A minibinder against a bacterial SDR family oxidoreductase

The starting design is an 88-residue minibinder that lays one of its strands alongside a strand of its target, a bacterial SDR family oxidoreductase. The structures and the changes in binding described here all come from computation, and none has been measured.

Target sequence: MRPSTEENCKNIVTQAVEAFSRVDILVVASGKNDVAKIHDMAPARFLDVMDANVTQSWLMAKAVTVQMLKQGEGGKIVLMSSARGLLGHPAGYTAYCASKSAVDGMTKALGCELGSSGITVNAIAPTVFRSPLTEWMFGDDEKAKTTRAGFLARVPKGRLGEPSDLAGPLLFLTSRASDFYTGHVLYADGGYTTG

Starting design: DEEDVFAFVLDADKKAILVVVDSDDEDDIEFFFEFLESFLLAAARNSRNRKRFKFFPIFFNNDPDKRDKIVKEFKKIVEKVEKENEKD

Computed backbone of the complex, before any changes:
């Protein structure tokens, strides 16, 4: 149902409301990377990353915001950014870095816009975690070990992330404990972006 | 192209939590299940009411084999969360 991405987002909210009568918390956990040097990257590949990471997140946030405003009881929205939203990378990351910087921009803008409605909008920005995008770094071959060692030299915590490292930040940002936090990016990165 | 749109609603303490994963890669499903398991286990340990979480999966994939696989794996994660919550 690609031509109706906004329609899909509305349908997701409709089904959630049919099942639970409301939506209080949105977590957008989707993302895509496509690595290519700028001189080799077809424009369509660049746009596809921007669509997946920026447009679809925005559409989902839009659909949920409409519902939360109807409810009149506030809410919490959590977007997924990345350390690449703050930092560049030489390996052909223009699409990914641009897209995650845009997510950071949306987080700030929506945090400002929706605060008076009692809706908080924050983002989690991981560094390298075990995921489909990074699975190759967790292997035992020499390329994986060399790349991992180089990366870990920049990580004060001294390890790569695991999916369980996201549970705490997510609980904080989806509970009353974060009622005074909006428009912010929380870096779950072992200190990668601090140095 | 056939992208898997995969969404959940969780009912935790009368709050509806919508989690959305939009991916064209089936490997994201495994990451999503690990992510969800970690979140549910942590949420359950911090719940004021230790009652079982209720959830409702939403799928937009037109591929019934992929949908059945996702549902099956999701049920396994649900059972694991329930067992962990019943221990203490």
């Amino acid at each position: 149902m690609r031509p109706s991405t906004e329609e899909n987002c509305k349908n997701i909210v409709t089904q959630a409301v049919e099942a639970f009568s409301r939506v209080d918390i949105l977590v957008v956990a989707s993302g895509k990377n496509d690595v290519a040097k700028i001189h080799d990257m077809a424009p369509a590949r660049f746009l596809d990353v921007m669509d997946a990471n920026v447009t679809q997140s925005w559409l989902m946030a839009k659909a949920v915001t409409v519902q939360m405003l109807k409810q009149g009881e506030g809410g919490k929205i959590v977007l997924m950014s990345s350390a690449r939203g703050l930092l560049g990378h030489p390996a052909g990351y223009t699409a990914y870095c641009a897209s995650k910087s845009a997510v950071d921009g949306m987080t700030k803008a929506l945090g400002c816009e929706l605060g008076s409605s009692g809706i908080t909008v924050n983002a989690i920005a991981p560094t390298v975690f075990r995921s489909p995008l990074t699975e190759w770094m967790f292997g035992d071959d020499e390329k994986a070990k060399t790349t991992r060692a180089g990366f870990l030299a920049r990580v004060p915590k001294g390890r790569l992330g695991e999916p369980s490292d996201l549970a705490g930040p997510l609980l904080f940002l989806t509970s009353r404990a974060s009622d005074f936090y909006t428009g912010h990016v929380l870096y779950a990165d072992g200190g990668y972006t601090t140095g | 192209d056939e992208e898997d749109v995969f969404a959940f609603v969780l009912d935790a303490d009368k709050k509806a939590i919508l989690v959305v994963v939009d991916s064209d890669d089936e490997d994201d499903i495994e990451f999503f299940f690990e992510f969800l398991e970690s979140f549910l286990l942590a949420a359950a340990r911090n719940s004021r009411n230790r009652k079982r979480f209720k959830f409702f999966p939403i799928f937009f994939n037109n591929d019934p084999d992929k949908r059945d696989k996702i549902v099956k794996e999701f049920k396994k994660i649900v059972e694991k969360v329930e067992k962990e919550n019943e221990k203490d």

The binder's second strand, from Ala16 to Val20, forms backbone hydrogen bonds with the target between Asp24 and Ala29. On one side of this pairing, the binder's first and third strands cover a target helix bearing Ile12, Gln15, Ala16 and Phe20. On the other, the binder's first helix presents Phe31, Phe35 and Phe39 to the target's Pro132, Pro163, Leu166, Leu170 and Leu171. Each candidate is made from the best design so far and compared with it.

The first candidate carries L18K, and computed binding goes down sharply. The binder's Leu18 lies in the middle of the paired strand, with its side chain against the target's Ile12 and Leu26 and its backbone bonded to Ile25 and Val27. With lysine there, no reliable bound arrangement emerges. The likely cause is the cost of burying a charge among hydrocarbon side chains, and leucine stays.

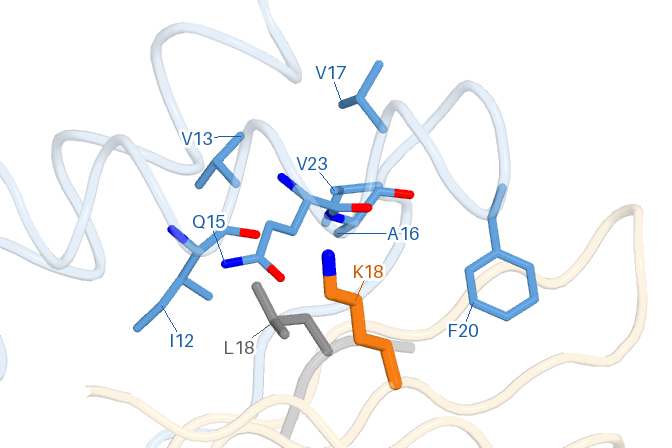
L18K laid onto the earlier pose, with the old side chain in gray, the new one in orange and target residues, including Ile12, Ala16 and Val23, in blue. The close-ups each come from a single predicted structure, whose polar contacts are dashed; the discussion ignores those that don't recur across predictions.

V19T+D22L+I58V is predicted to be tolerated, without advantage. Thr19 and Val58 only graze the target, where the binder's valine had rested on Val27 and its isoleucine on Ile12 and Gln15. Leu22 comes closer than the aspartate did, meeting the target's Gln56 and bonding to Ser30 through its backbone. Gains and losses may cancel, and none of the mutations is kept.

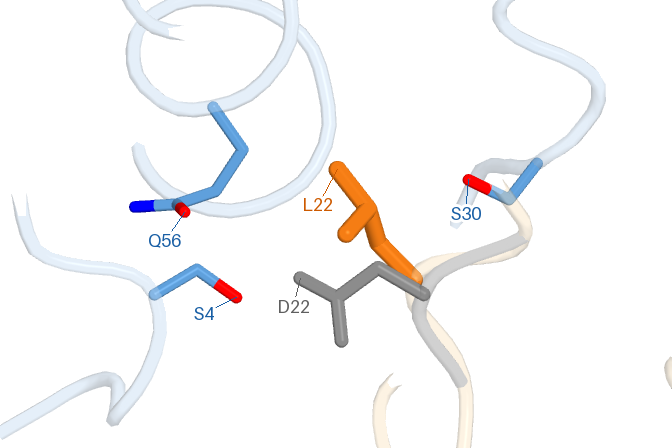
D22L beside the target's Ser4, Ser30 and Gln56.

With D1L, computed binding goes up. The binder's first residue, in a terminal loop, goes from brushing the target's Arg2 to resting against it. Leucine can cover the hydrocarbon part of an arginine, although a contact between chain ends is a tentative explanation. This candidate becomes the best design so far.

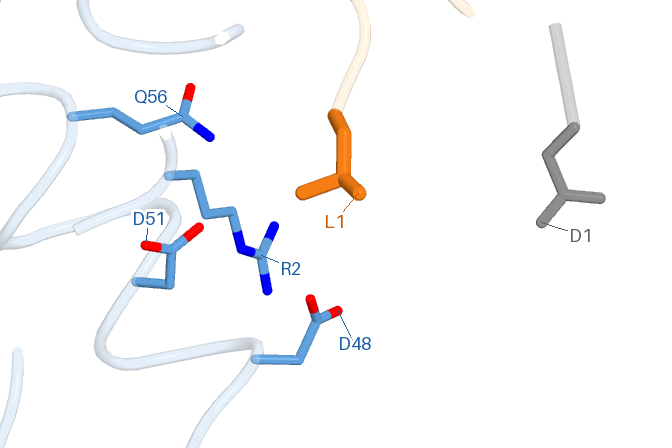
D1L, with the old binder laid onto the new pose, near the target's Arg2, Asp48, Asp51 and Gln56.

The combination L18M+V21E+E34D is expected to hurt. The binder shifts, and Met18 touches the target's Val27 in place of Ile12 and Leu26, without leucine's backbone pairing. Glu21 gains a hydrogen bond to the target's Gly31 backbone, but the shorter Asp34, in the binder's helix, loses a salt bridge to Arg130 and most of its contact with Pro163. Disturbed strand pairing is a plausible cause, though the mutations cannot be judged separately. All are dropped.

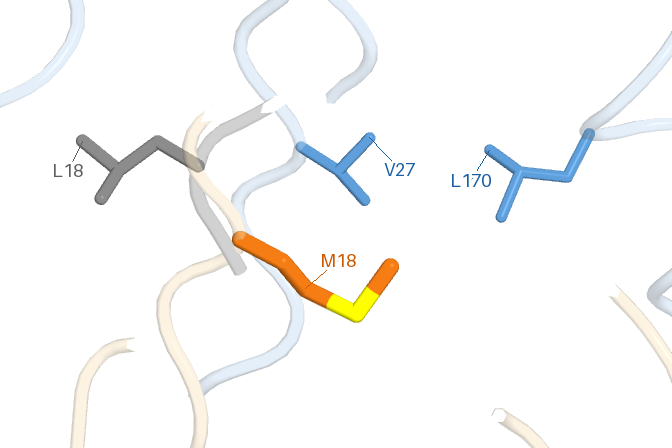
L18M, with the old binder laid onto the new pose, near the target's Val27 and Leu170.

L36M is computed to be favorable. Neither leucine nor methionine at this position in the binder's helix has a lasting contact with the target, so direct contacts do not explain the result. The binder's Phe31 does gain the target's Leu166, which may reflect a small resettling of the helix. Met36 is carried forward.

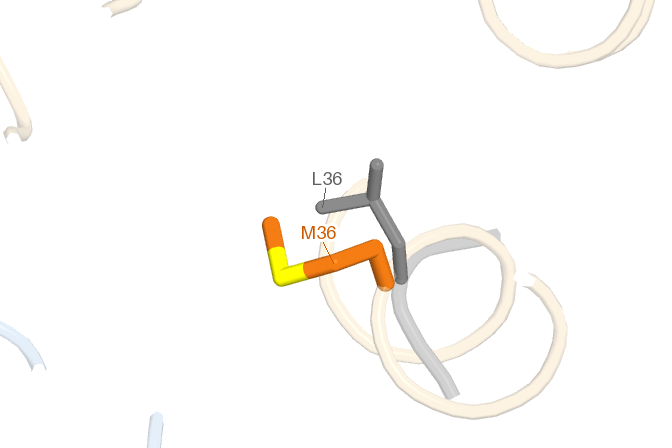
L36M, with no target residue close enough to be drawn.

For F35W+A42L, the predicted effect is advantageous. Both positions lie on the helix face turned toward the target. Trp35 keeps phenylalanine's contacts with the target's Leu166 and Leu170, reaches Met80, and forms a hydrogen bond to the Leu166 backbone, something an indole NH can do and a phenyl ring cannot. Leu42 settles against Ala167 and Leu171, where alanine had only skimmed the latter. Fuller coverage of this nonpolar surface probably accounts for the gain, and the pair is kept with the credit shared.

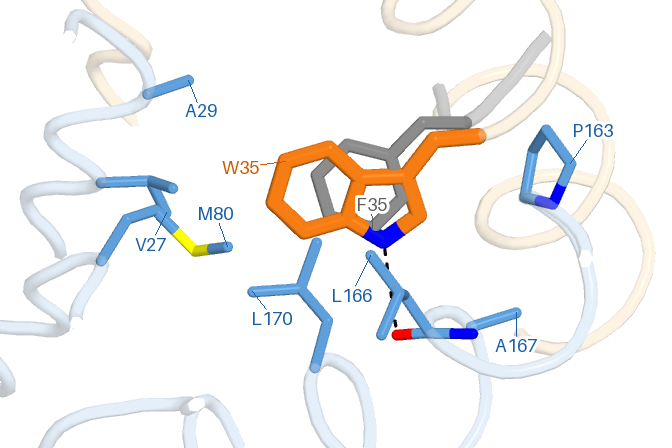
F35W among target residues including Met80, Leu166 and Leu170.

L1H+I58V leaves computed binding about level. His1 gives up the contact that the binder's Leu1 now makes with the target's Pro3, while Val58, in the third strand, still meets Ile12 and Gln15. A slightly smaller branched side chain seems adequate on this helix. Neither mutation is retained.

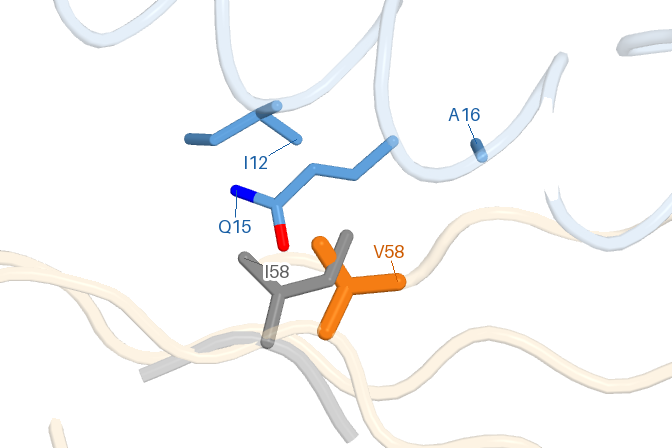
I58V against the target's Ile12, Gln15 and Ala16.

The single mutation V20I is computed to be neutral. Like the binder's valine, isoleucine lies against the target's Met60 and pairs with the Val27 and Ala29 backbone, and its pairing extends to Ser30. Both residues are β-branched and suit a strand, which may be why the extra carbon matters little. The best design so far is unchanged.

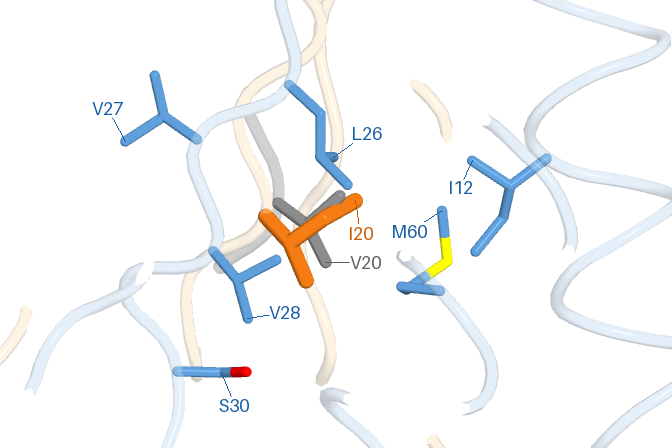
V20I beside target residues including Val27, Val28, Ser30 and Met60.

D22E makes no appreciable difference to predicted binding. At the end of the binder's paired strand, glutamate keeps the backbone hydrogen bond to the target's Ser30 but loses aspartate's bond to Gln56. That bond apparently contributes little, and Asp22 remains.

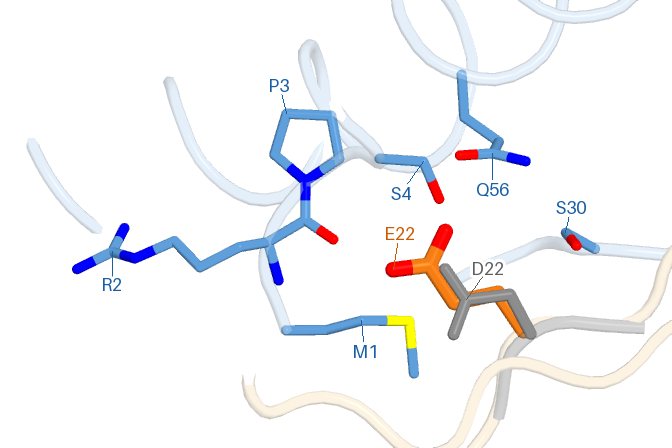
D22E near the target's Ser30, Gln56 and first few residues.

S38W is expected neither to help nor to hurt. The large ring on the binder's helix touches the target's Ser164, just as serine did. Elsewhere the binder's Asp22 gains contacts with Ser30 and Gly31, while its Phe32 leaves Ala29 and its Leu42 leaves Leu171. Bulk that finds no new partner seems to bring no benefit, and the mutation is set aside.

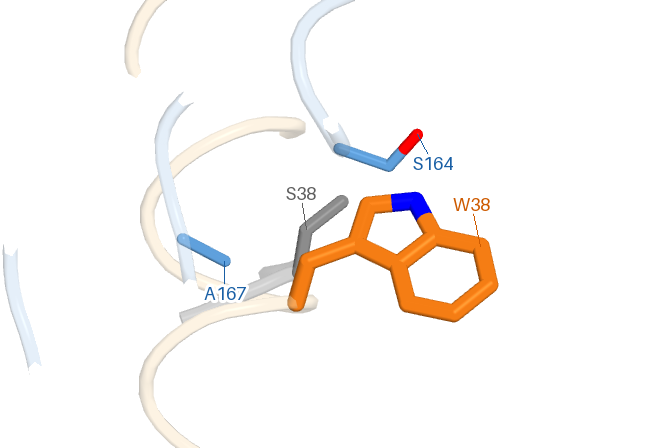
S38W next to the target's Ser164 and Ala167.

With L1Q, computed binding holds steady. The binder's terminal residue loses the target's Pro3 and makes only glancing contact with Arg2, which suggests that the leucine contact is dispensable. Glutamine is not adopted.

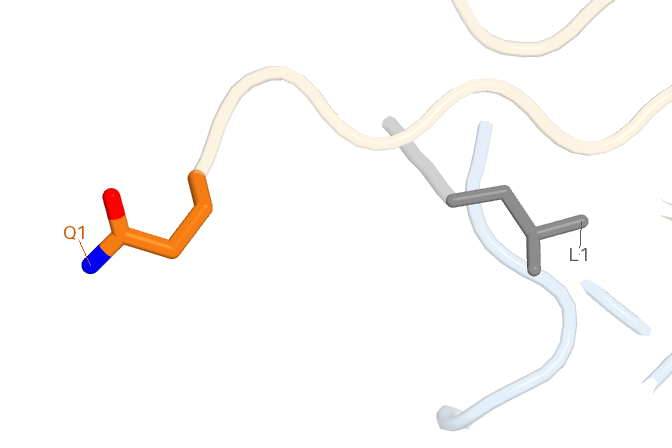
L1Q, with the old binder laid onto the new pose and no target residue close enough to be drawn.

The reversion L1D is predicted to be tolerated, with no net change. Asp1 has no persistent partner on the target, yet undoing the earlier favorable mutation costs nothing evident. Whatever leucine offered then appears unnecessary in this design, although it stays for now.

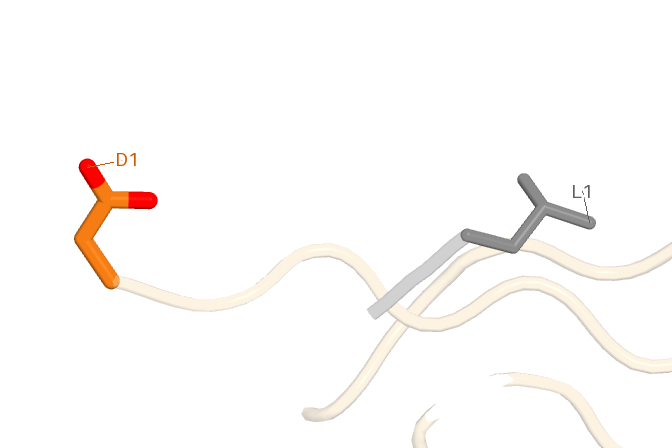
L1D, with the old binder laid onto the new pose and no target residue near enough to appear.

D11K+V20I+E34D is expected to help. Asp11, in the binder's first strand, has by now no stable target contact, whereas Lys11 reaches the target's Phe20, plausibly by laying its methylene chain along the ring. Ile20 again extends backbone pairing to Ser30, and Asp34 keeps glutamate's contact with Pro163. The binder's Ala7 also gains the target's Ile12, and its Asp22 gains Ser30 and Gly31. V20I was neutral alone, but the benefit cannot be assigned to any single mutation. The whole set is carried forward.

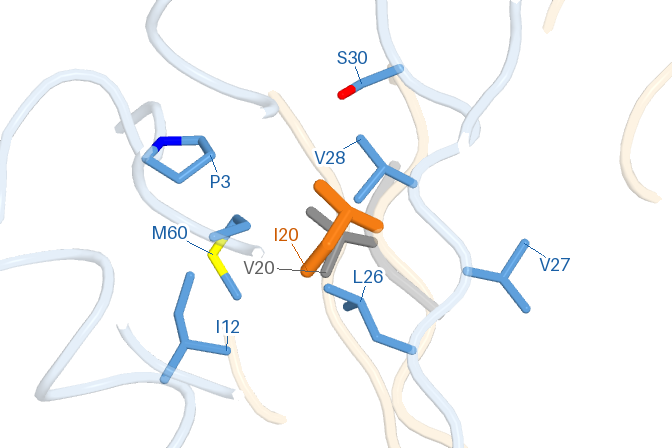
V20I with target residues including Ile12, Val27, Ser30 and Met60.

L18D+I58E is predicted to be severely damaging. No dependable complex is obtained once carboxylates replace the binder's Leu18, which lay against the target's Ile12 and Leu26, and its Ile58, which covered Ile12, Gln15 and Ala16. Their separate effects are unknown, but together with L18K the result suggests that this nonpolar patch rejects buried charge of either sign. Both mutations are discarded.

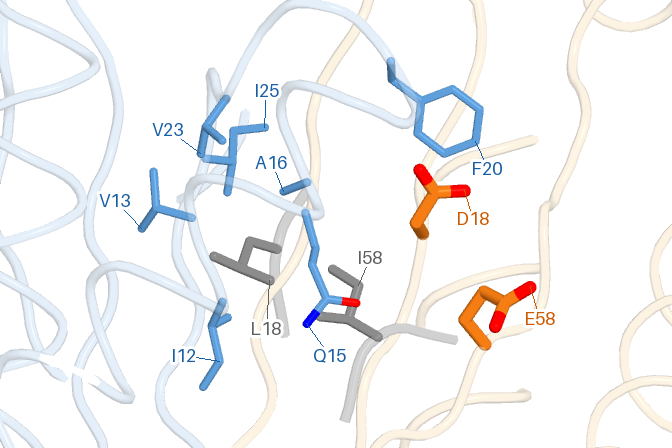
L18D+I58E laid onto the earlier pose, near target residues including Ile12, Gln15, Ala16 and Ile25.

L18V is computed to be unfavorable. Valine preserves the backbone bonds to the target's Ile25 and Val27 and the contact with Leu26, but touches Val23 in place of Ile12. The binder's Ile58 also loses the target's Ala16. In this arrangement nonpolar character alone seems insufficient, and leucine's longer reach probably fills the space better. Leu18 is retained.

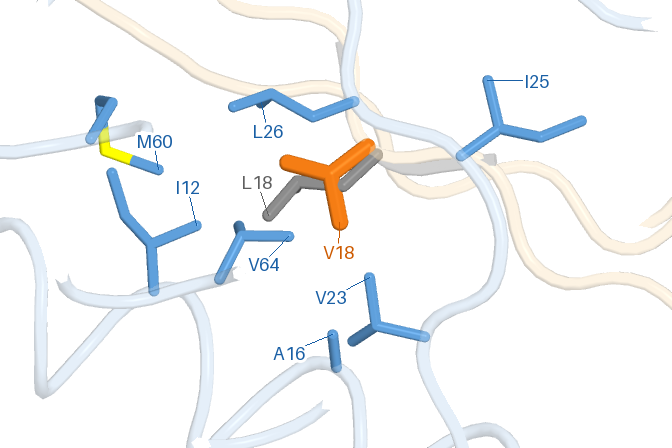
L18V among target residues including Ile12, Val23, Ile25 and Leu26.

Computed binding goes up with L1D+I17V+D22E. The binder moves, and its paired strand slips by one residue. Where Ile17 had simply rested on the target's Ile25, Val17 meets Phe20, Arg22 and Val23 and takes over the backbone pairing with Asp24 and Ile25 from the binder's Ala16. The binder's Leu18 now lies against Ile25, and its Lys15 forms a salt bridge with Glu73. Glu22 touches the target's Ala29 and bonds to the Ser30 backbone, replacing aspartate's bond to Gly31, while Asp1 stays as free as leucine was. L1D and D22E were each neutral in an earlier design, which points toward I17V without isolating it. This becomes the best design so far.

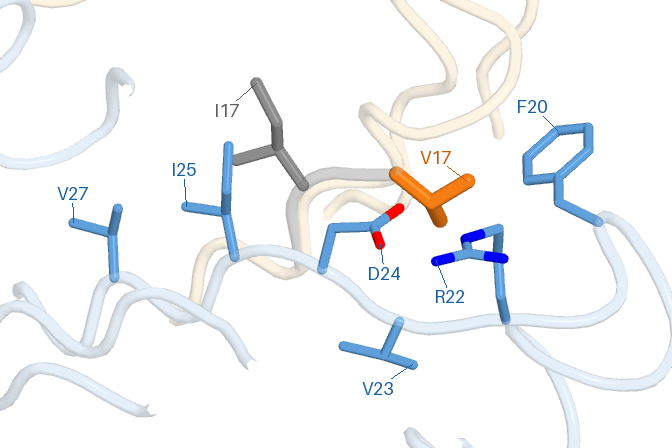
I17V beside target residues including Phe20, Arg22, Val23, Asp24 and Ile25.

E2K+D27F is expected to hurt badly. Position 2 of the binder has no regular contact with either side chain. At the start of the binder's helix, Asp27 had rested on the target's Pro132, whereas Phe27 only skims Ala29 and Met80. The binder's Glu3 gains a salt bridge to Arg2, but the Lys15 salt bridge, the Glu22 hydrogen bond to Ser30 and the Trp35 contact with Ala29 all disappear. The ring may unsettle the helix, though the charge reversal could also contribute. Neither is kept.

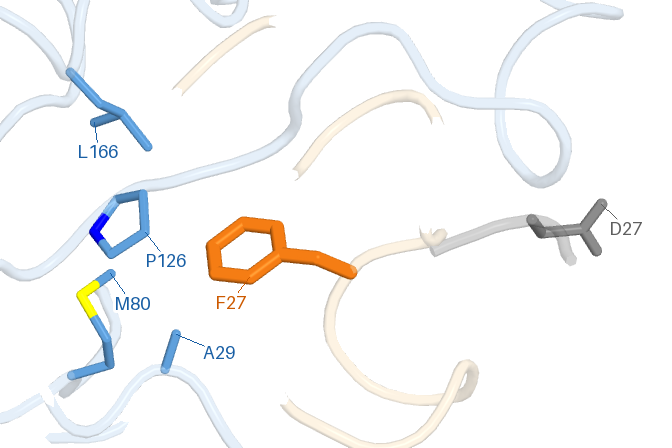
D27F, with the old binder laid onto the new pose, near the target's Ala29, Met80, Pro126 and Leu166.

The best design overall is the one produced by L1D+I17V+D22E. It differs from the start by D11K+I17V+V20I+D22E+E34D+F35W+L36M+A42L, with position 1 back at aspartate. Its predicted binding is far better than that of the starting design, and its interface is modelled with confidence.

Final design: DEEDVFAFVLKADKKAVLVIVESDDEDDIEFFFDWMESFLLLAARNSRNRKRFKFFPIFFNNDPDKRDKIVKEFKKIVEKVEKENEKD

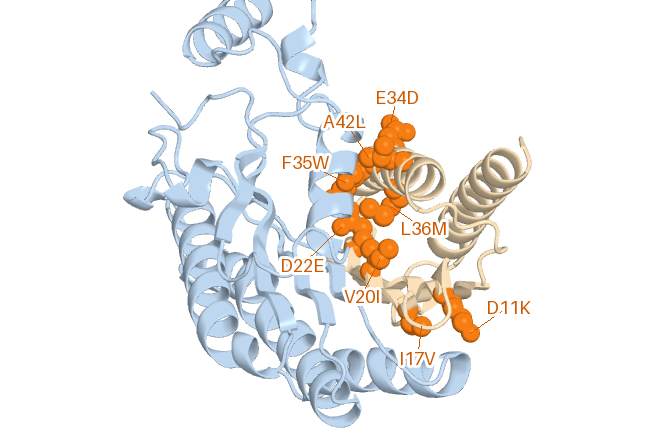
The whole final complex, with the target in pale blue, the binder in pale orange and the side chains that differ from the start as orange spheres.

The predictions favor a binder that pairs its backbone with the target from Asp24 to Ser30 and presents nonpolar side chains along that strand. In the final design, the binder's Val17, Val19 and Val21 carry the pairing. Val19 occupies the place by the target's Ile12 and Leu26 that Leu18 once held, and Val21 meets Met60, while Leu18 and Ile20 rest on Ile25 and Val27. Valine's poorer showing at position 18 therefore applies to the earlier alignment, and side-chain size has to be judged with the strand's register in mind.

On one flank, the predictions favor covering the target helix from Ile12 to Phe20 with nonpolar groups, supplied by the binder's Val9, Phe56, Ile58 and Phe60, with Lys11 at the rim and Lys15 near the target's Glu73. On the other, they favor large hydrophobic residues at binder positions 31, 35, 39 and 42 over the target surface from Pro163 to Leu171, including a tryptophan able to bond to the Leu166 backbone. Binder positions 1, 22 and 38 appear permissive. The clearest thing to avoid is charge in the patch around the target's Ile12 and Leu26, and, less certainly, a bulky ring at binder position 27 beside the target's Pro132.